Target, a VRR-NUC domain-containing protein from Flavobacteriales: MTKEEILQQSVADYLRLQYSKILFCHIANERKTSPARGAKLKRLGVKSGMPDVMVFQPKFIKNGNNIIEGISNIGLAIELKIEPNKPSENQLKVLAHLKSVGWKCAVCYSFDESKTVIDDYFN

Starting design, a 67-residue minibinder: MSPAEIIDIVLDIMEEAGPYPSPELKEFYKAPAKIAEKRENGEEVTEEDRAEFRRAAERLLEALARR

Folding the sequences together gives this model.
Amino acid sequence: MTKEEILQQSVADYLRLQYSKILFCHIANERKTSPARGAKLKRLGVKSGMPDVMVFQPKFIKNGNNIIEGISNIGLAIELKIEPNKPSENQLKVLAHLKSVGWKCAVCYSFDESKTVIDDYFN
Amino acid sequence: MSPAEIIDIVLDIMEEAGPYPSPELKEFYKAPAKIAEKRENGEEVTEEDRAEFRRAAERLLEALARR
């Protein structure tokens, strides 16, 4: 496994262990999808540069009475890199689009960075 | 690629991520796509659009509270 694949796996394992009831996707698991869905996602993902980790949990804004007043983010998207690699232009465009629809987006270069971003998102 | 198109991909990915994402979660993610598409096309986001999003968020919160 490459260093990047090891990072991706460690972040996915952290989410499974610490946030076990939260739905998330780790891009490296595409091989287990159906052929039709896999072909669609591969075509779009290769062209679009989809993030390595996507967490499908909204972050709510509550008032002093615990009543939902809004949503700060609709999900969390993380692109994982090992220095000196940087996100591609396509990856940055996808992150910008996700941000425009309300996703929290981050580029993380270590497990510790990813853990901090994930933990802050769930607080 | 438009924001609406990216949300369609997100919904496909969410279906792949788990065996049964809740109906409330699926509905919640559809409303941002509609609103983002309207903004991209210069269309007015109506009170009905906002109400749909609010209702989806409330239903999701109720479902989460049952856990």
């Amino acid at each position: 496994m490459t260093k990047e694949e090891i990072l991706q796996q460690s972040v996915a394992d952290y989410l499974r262990l610490q946030y076990s009831k939260i739905l998330f996707c780790h891009i490296a698991n595409e091989r287990k999808t159906s052929p039709a869905r896999g072909a669609k996602l591969k075509r779009l993902g290769v062209k679009s540069g989809m993030p390595d980790v996507m967490v499908f949990q909204p972050k709510f804004i509550k008032n002093g009475n615990n009543i939902i007043e809004g949503i700060s983010n609709i999900g969390l998207a993380i692109e994982l890199k090992i220095e000196p690699n940087k996100p591609s232009e396509n990856q940055l465009k996808v992150l910008a689009h996700l941000k425009s629809v309300g996703w929290k987006c981050a580029v993380c270069y270590s497990f510790d960075e990813s853990k901090t971003v994930i933990d802050d998102y769930f607080n | 690629m438009s924001p609406a198109e990216i949300i369609d991909i997100v919904l496909d990915i969410m279906e792949e991520a788990g065996p049964y994402p809740s109906p409330e979660l699926k509905e919640f993610y559809k409303a941002p796509a509609k609103i983002a598409e309207k903004r991209e096309n210069g269309e007015e986001v109506t009170e009905e659009d906002r109400a749909e999003f609010r209702r989806a968020a409330e239903r999701l919160l109720e479902a989460l509270a049952r856990r």

The site is largely hydrophobic. The binder's first helix lies against target Met50, Met54, Phe56, Leu98 and Trp103, its second covers target Phe56, Pro58 and Ile74, and its third reaches target Phe60, Ile68 and Ile71.

Each variant is made from, and compared with, the working design, the best one so far. All structures and outcomes come from computation, not experiment.

## Variant 1

What does Ala17Gly do in the loop after the binder's first helix?

Result: The model rates binding less likely, so the starting design stays. Ala17 rests on target Leu23 and Cys25, whereas the variant cannot be placed reliably. Glycine removes the contacting methyl group and may loosen the loop.

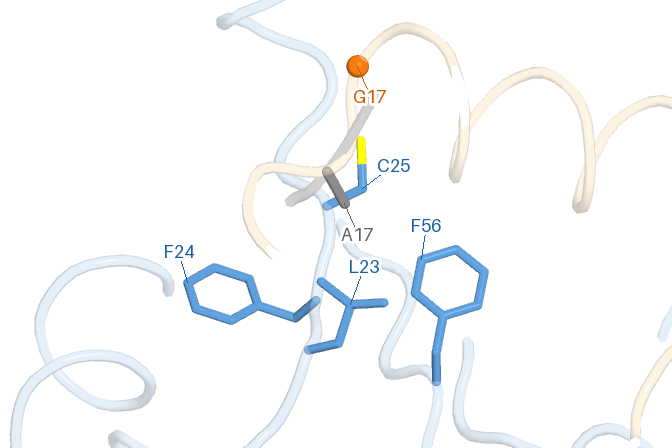
Ala17Gly overlaid on the earlier pose, with the old residue gray, the new one orange, and target Leu23, Cys25 and Phe56 blue. Each close-up shows one of several predicted models, with close polar atoms joined by dashes; the discussion ignores those that don't recur across predictions.

## Variant 2

How does Tyr29Thr fare in the second helix?

Result: It is less likely to bind, by the model, and is dropped. Tyr29 contacts target Phe56, Ile74 and Trp103 and hydrogen-bonds to the target backbone at Gln57 and Ile74. Threonine yields no trustworthy complex, probably because it cannot fill the ring's space.

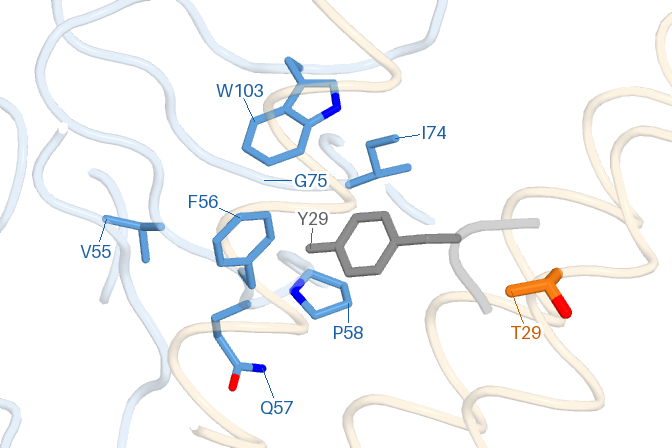
Tyr29Thr overlaid on the earlier pose, with target Phe56, Gln57, Ile74 and Trp103.

## Variant 3

What follows from Val10Ile in the first helix?

Result: The predicted chance of binding is about the same, and Val10 stays. Isoleucine keeps target Met54 and Trp103 but trades Phe56 for Leu98, while binder Tyr29 loses its hydrogen bond to target Gln57. One extra carbon seems tolerable here.

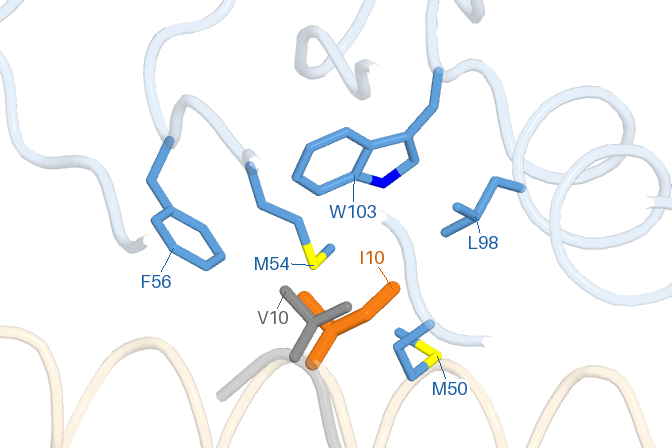
Val10Ile beside target Met54, Phe56, Leu98 and Trp103.

## Variant 4

What happens with Ile6Arg, early in the first helix?

Result: Binding becomes less likely in the model, so Ile6 remains. It sits against target Val94, His97 and Leu98, while the arginine variant finds no dependable placement. A charge presumably suits this mostly nonpolar patch poorly.

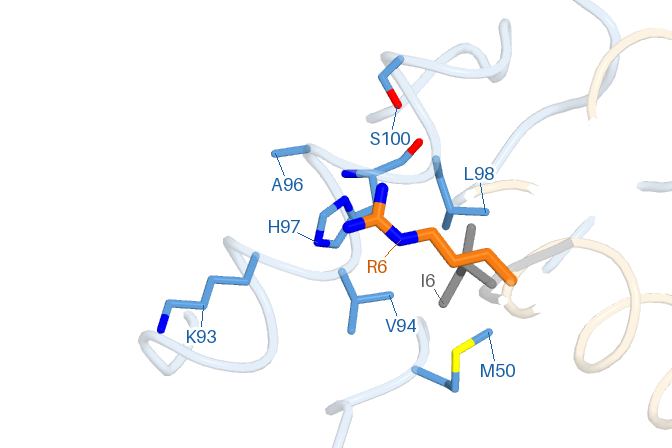
Ile6Arg overlaid on the earlier pose, with target Val94, His97 and Leu98.

## Variant 5

What is the effect of Leu61Tyr in the third helix?

Result: The variant is more likely to bind, by the model, and becomes the working design. Leucine touches only target Ile68, while tyrosine also reaches Phe60 and Lys62. That reach may help, as may new first-helix contacts, including a salt bridge from binder Asp8 to target Lys40.

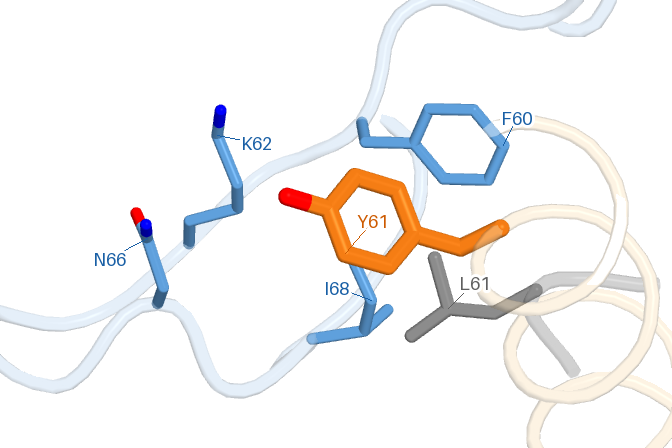
Leu61Tyr beside target Phe60, Lys62 and Ile68.

## Variant 6

How do Ile9Phe and Tyr29Glu, in the first and second helices, act together?

Result: The model finds the pair far less likely to bind, and neither is kept. Ile9 lies against target Leu41, Leu44, Val46 and Met50, and Tyr29 against target Phe56, Ile74 and Trp103. No reliable complex emerges for the variant. Burying glutamate is plausibly costly, but phenylalanine may also crowd its neighbors.

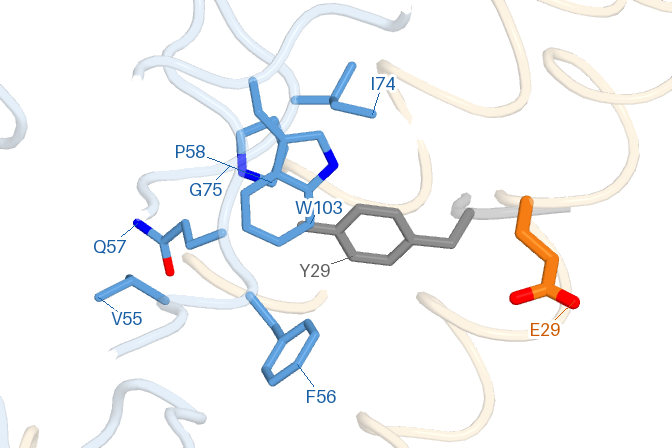
Tyr29Glu overlaid on the earlier pose, with target Phe56, Ile74 and Trp103.

## Variant 7

What does Ile7Val do in the first helix?

Result: Predicted binding hardly changes, and the working design stands. Both side chains touch target Val101, so isoleucine's extra carbon appears to add little.

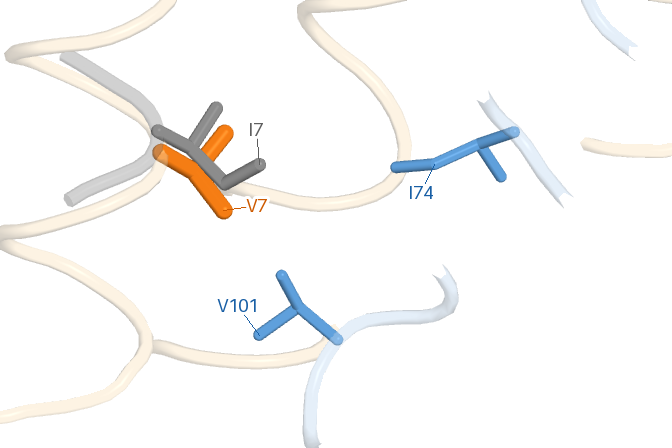
Ile7Val beside target Ile74 and Val101.

## Variant 8

What comes of combining Ile7Met with Ala36Val in the second helix?

Result: Binding is more likely, by the model, and both mutations carry forward. Met7 keeps target Val101 and adds Ile74. Val36 also meets target Val101, where alanine has no steady contact. Fuller coverage of this hydrophobic patch may explain the gain, though neither mutation is tested alone.

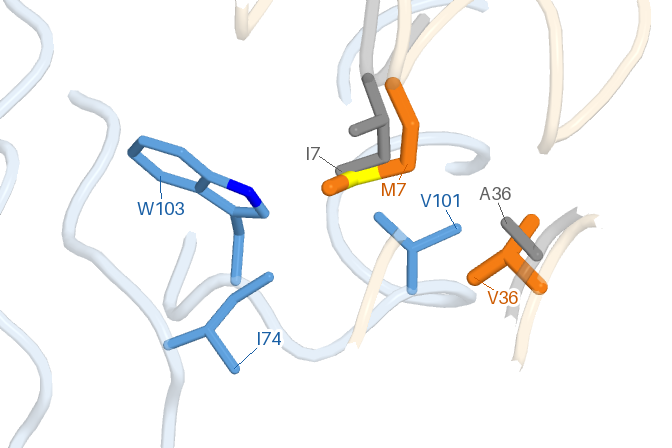
Ile7Met and Ala36Val beside target Ile74, Val101 and Trp103.

## Variant 9

How does Arg67Gln fare at the binder's C-terminus?

Result: The model judges it more likely to bind, and Gln67 joins the working design. Arginine only grazes target Lys21, whereas glutamine settles against it, perhaps because two positive charges no longer repel. Binder Tyr20 also gains contact with target Leu23.

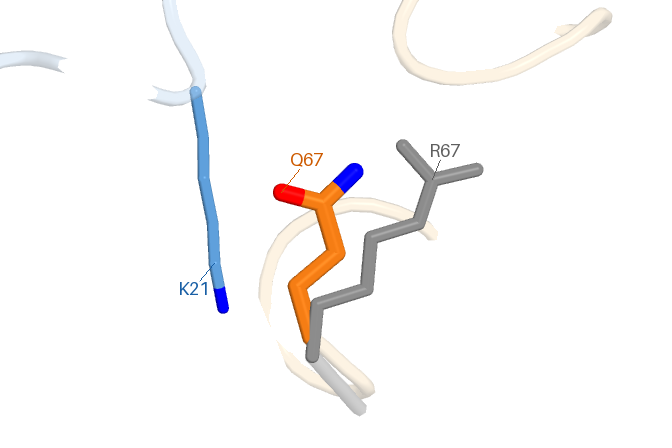
Arg67Gln beside target Lys21.

## Variant 10

What do Val10Met and Leu60Ile do in the first and third helices?

Result: Together they make binding far less likely in the model, and both are dropped. Val10 now touches only target Trp103, and methionine adds Met54 and Phe56. Ile60 keeps target Phe60 but loses Pro58. Added contacts evidently need not mean a better fit, though this pair alone cannot show which mutation is responsible.

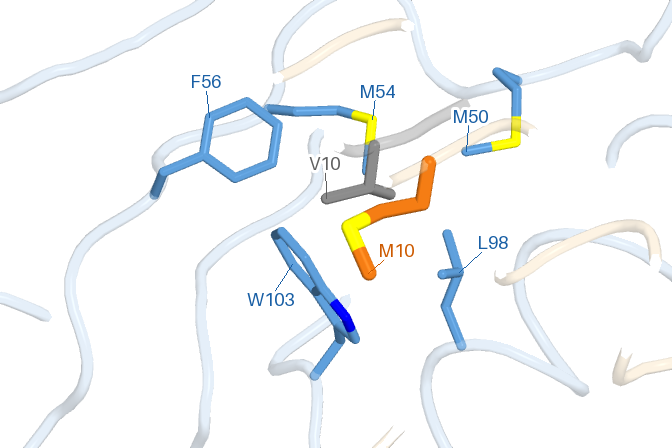
Val10Met beside target Met54, Phe56 and Trp103.

## Variant 11

What happens with Leu60Val?

Result: It is less likely to bind, by the model, so Leu60 stays. Both residues touch target Pro58 and Phe60, leaving the decline unexplained by those contacts. Valine, shorter and branched nearer the backbone, may fit less snugly or favor the helix less.

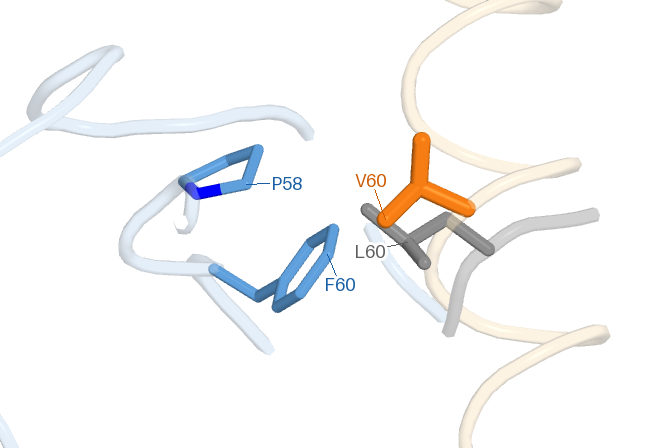
Leu60Val beside target Pro58 and Phe60.

## Variant 12

How does Leu60Ile fare alone?

Result: The modelled likelihood of binding falls, and leucine is retained. Isoleucine also meets target Pro58 and Phe60 and matches leucine in size, which points to branching as the problem. The drop is smaller than in variant 10, suggesting that Val10Met adds a cost there.

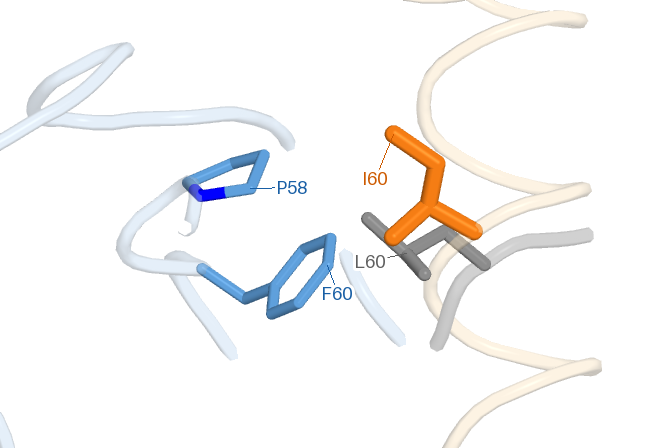
Leu60Ile beside target Pro58 and Phe60.

## Variant 13

What follows when Tyr29Phe removes the binder's hydroxyl at that position?

Result: The model rates binding about equally likely, and Tyr29 stays. Phenylalanine keeps target Phe56 and Ile74 and adds Trp103, but loses the hydrogen bonds to the target backbone. Set beside the threonine variant, this suggests that the ring matters more than the hydroxyl.

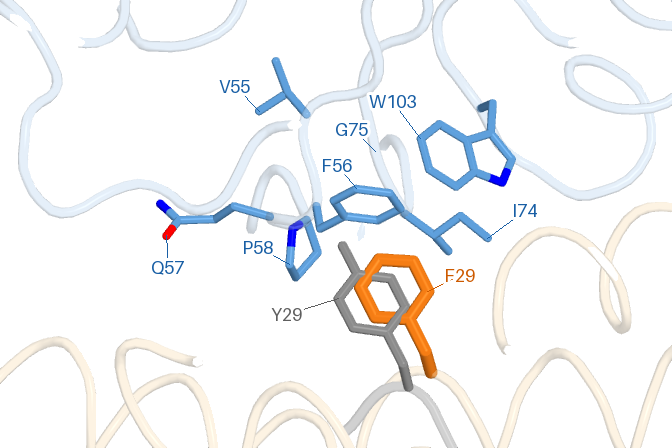
Tyr29Phe beside target Phe56, Gln57, Ile74 and Trp103.

## Variant 14

What do Ala57Val and Tyr61Leu do together in the third helix?

Result: This variant is far less likely to bind, by the model, and is set aside. Binder position 57 touches target Ile71 either way, while Leu61 keeps target Phe60 and Ile68 but loses Lys62. The missing ring, crowding by valine, or both could be responsible.

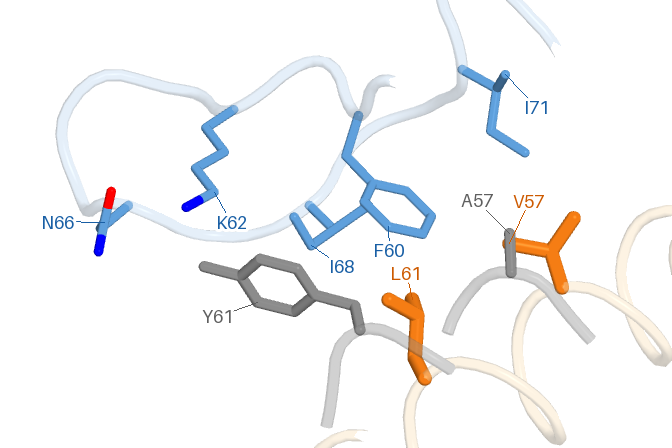
Tyr61Leu and Ala57Val beside target Phe60, Lys62, Ile68 and Ile71.

## Variant 15

How do Glu15Leu and Glu16Gly fare at the end of the first helix?

Result: Binding is predicted to be far less likely, so both glutamates stay. Glu15 has no steady partner, and leucine only brushes target Arg37. Glu16 rests on target Thr33, whereas glycine just grazes target Arg31. Removing two negative charges near basic residues may hurt, and glycine may fray the helix.

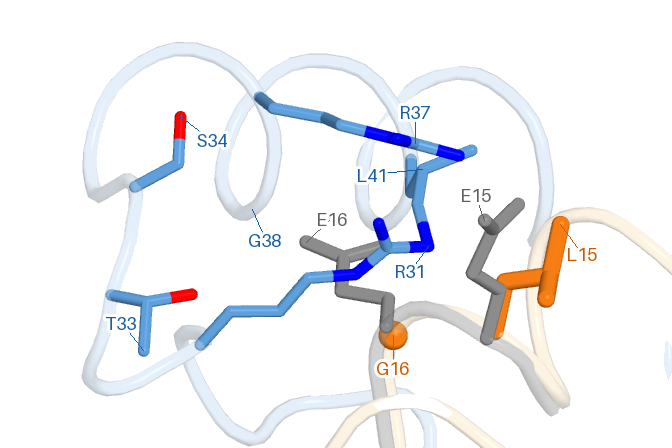
Glu16Gly and Glu15Leu beside target Arg31, Thr33 and Arg37.

## Variant 16

What comes of Asp12Glu in the first helix with Pro32Lys in the second?

Result: The pair is more likely to bind, by the model, and enters the working design. Asp12 skims target Leu41 and Arg37, whereas the longer glutamate forms salt bridges with target Arg43 and Lys47. Lys32 keeps target Ile74 and adds Val101, and replacing proline may steady the helix. Either mutation could supply the gain.

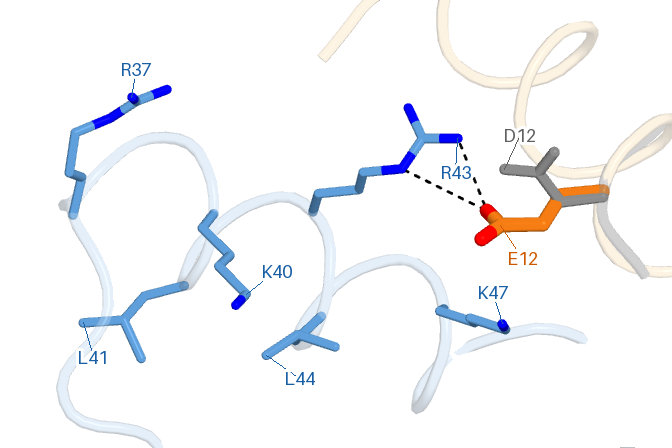
Asp12Glu beside target Arg37, Leu41, Arg43 and Lys47.

## Variant 17

What happens when Glu12Asp and Tyr61Leu restore two starting residues?

Result: The model sees about the same chance of binding, and the working design is unchanged. Asp12 gives up both salt bridges and touches target Leu44. Leu61 keeps target Phe60, Lys62 and Ile68 but loses a hydrogen bond to Asn66. New salt bridges from binder Glu16 to target Arg37 and Lys40 may compensate, so neither Glu12 nor Tyr61 looks indispensable here.

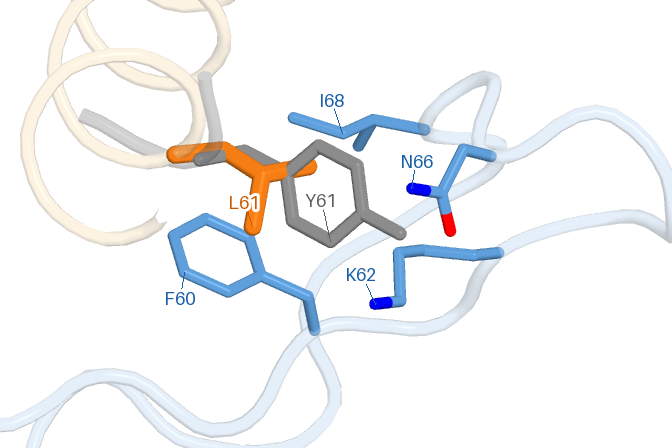
Tyr61Leu beside target Phe60, Lys62, Asn66 and Ile68.

## Variant 18

What does the charge reversal Glu37Arg do in the binder's second helix?

Result: Binding is about as likely as before in the model, and Glu37 stays. Neither side chain has a lasting contact with the target, which probably explains the indifference.

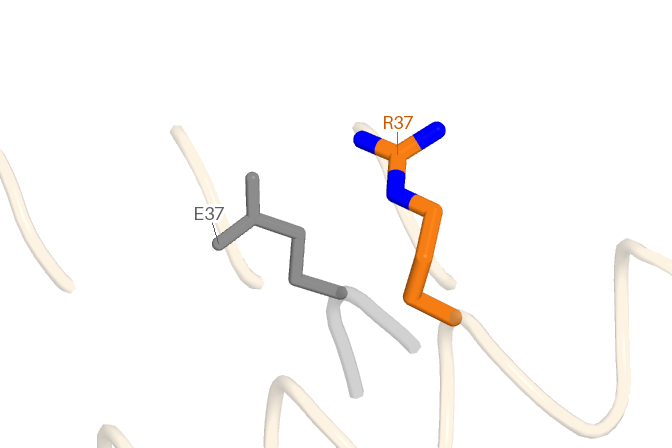
Glu37Arg, with no target residue near enough to draw.

## Variant 19

How does Leu60Val fare in the current working design?

Result: It is far less likely to bind, by the model, and is rejected. Leucine sits on target Pro58 and Phe60, but valine holds no steady contact and the binder adopts a different pose. The penalty exceeds that in variant 11, suggesting that a mutation's cost depends on the surrounding sequence.

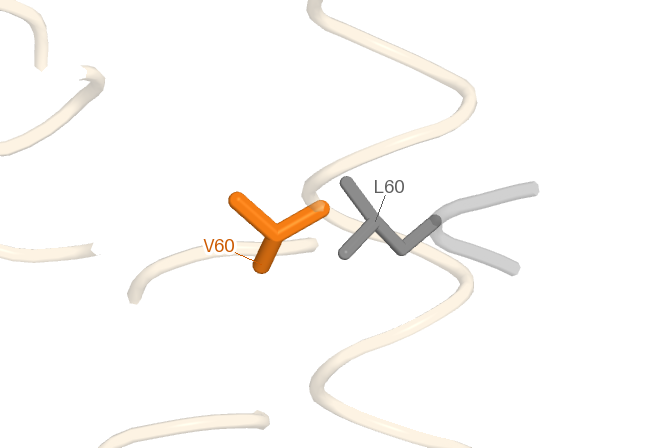
Leu60Val with the old binder overlaid on the new pose, and no target residue near enough to draw.

## The final design

The best design is variant 16, which carries Ile7Met, Asp12Glu, Pro32Lys, Ala36Val, Leu61Tyr and Arg67Gln. By the model it is far more likely to bind than the starting design, and its interface is predicted with confidence.

Final sequence: MSPAEIMDIVLEIMEEAGPYPSPELKEFYKAKAKIVEKRENGEEVTEEDRAEFRRAAERLYEALARQ

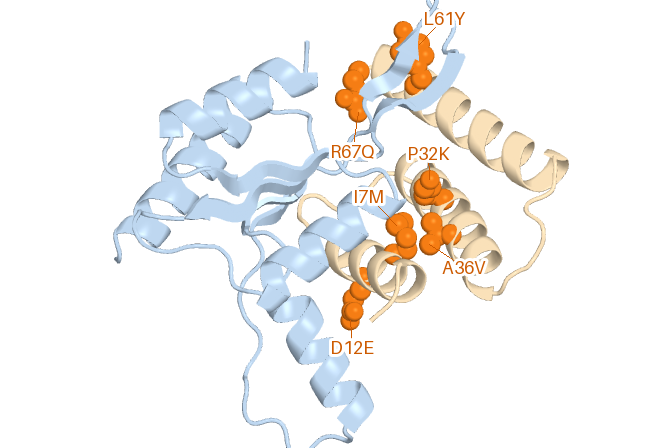
The final complex, with the target pale blue, the binder pale orange, and side chains that differ from the start as orange spheres.

## What this target wants

The predictions favor a hydrophobic binder face with particular shapes: an aromatic ring at position 29 against target Phe56 and Ile74, leucine at 60 against target Pro58 and Phe60, and isoleucine at 6 against target His97 and Leu98. They also favor valine or isoleucine at binder position 10, near target Trp103, and alanine over glycine at 17, near target Leu23.

Around that core, they favor neutral Gln67 beside target Lys21, and binder Met7 with Val36 over target Val101. Binder Tyr61, beside target Phe60 and Lys62, helps when introduced, as does the pair Glu12 and Lys32, although positions 12 and 61 can later revert together at no clear cost. Acidic residues late in the first helix appear to suit the target's nearby arginines and lysines.

The predictions argue against arginine at binder position 6, glycine at 17, loss of the ring at 29, and valine or isoleucine at 60. Ile9Phe, Val10Met, Glu15Leu, Glu16Gly and Ala57Val also call for caution, though each appears only as half of an unfavorable pair.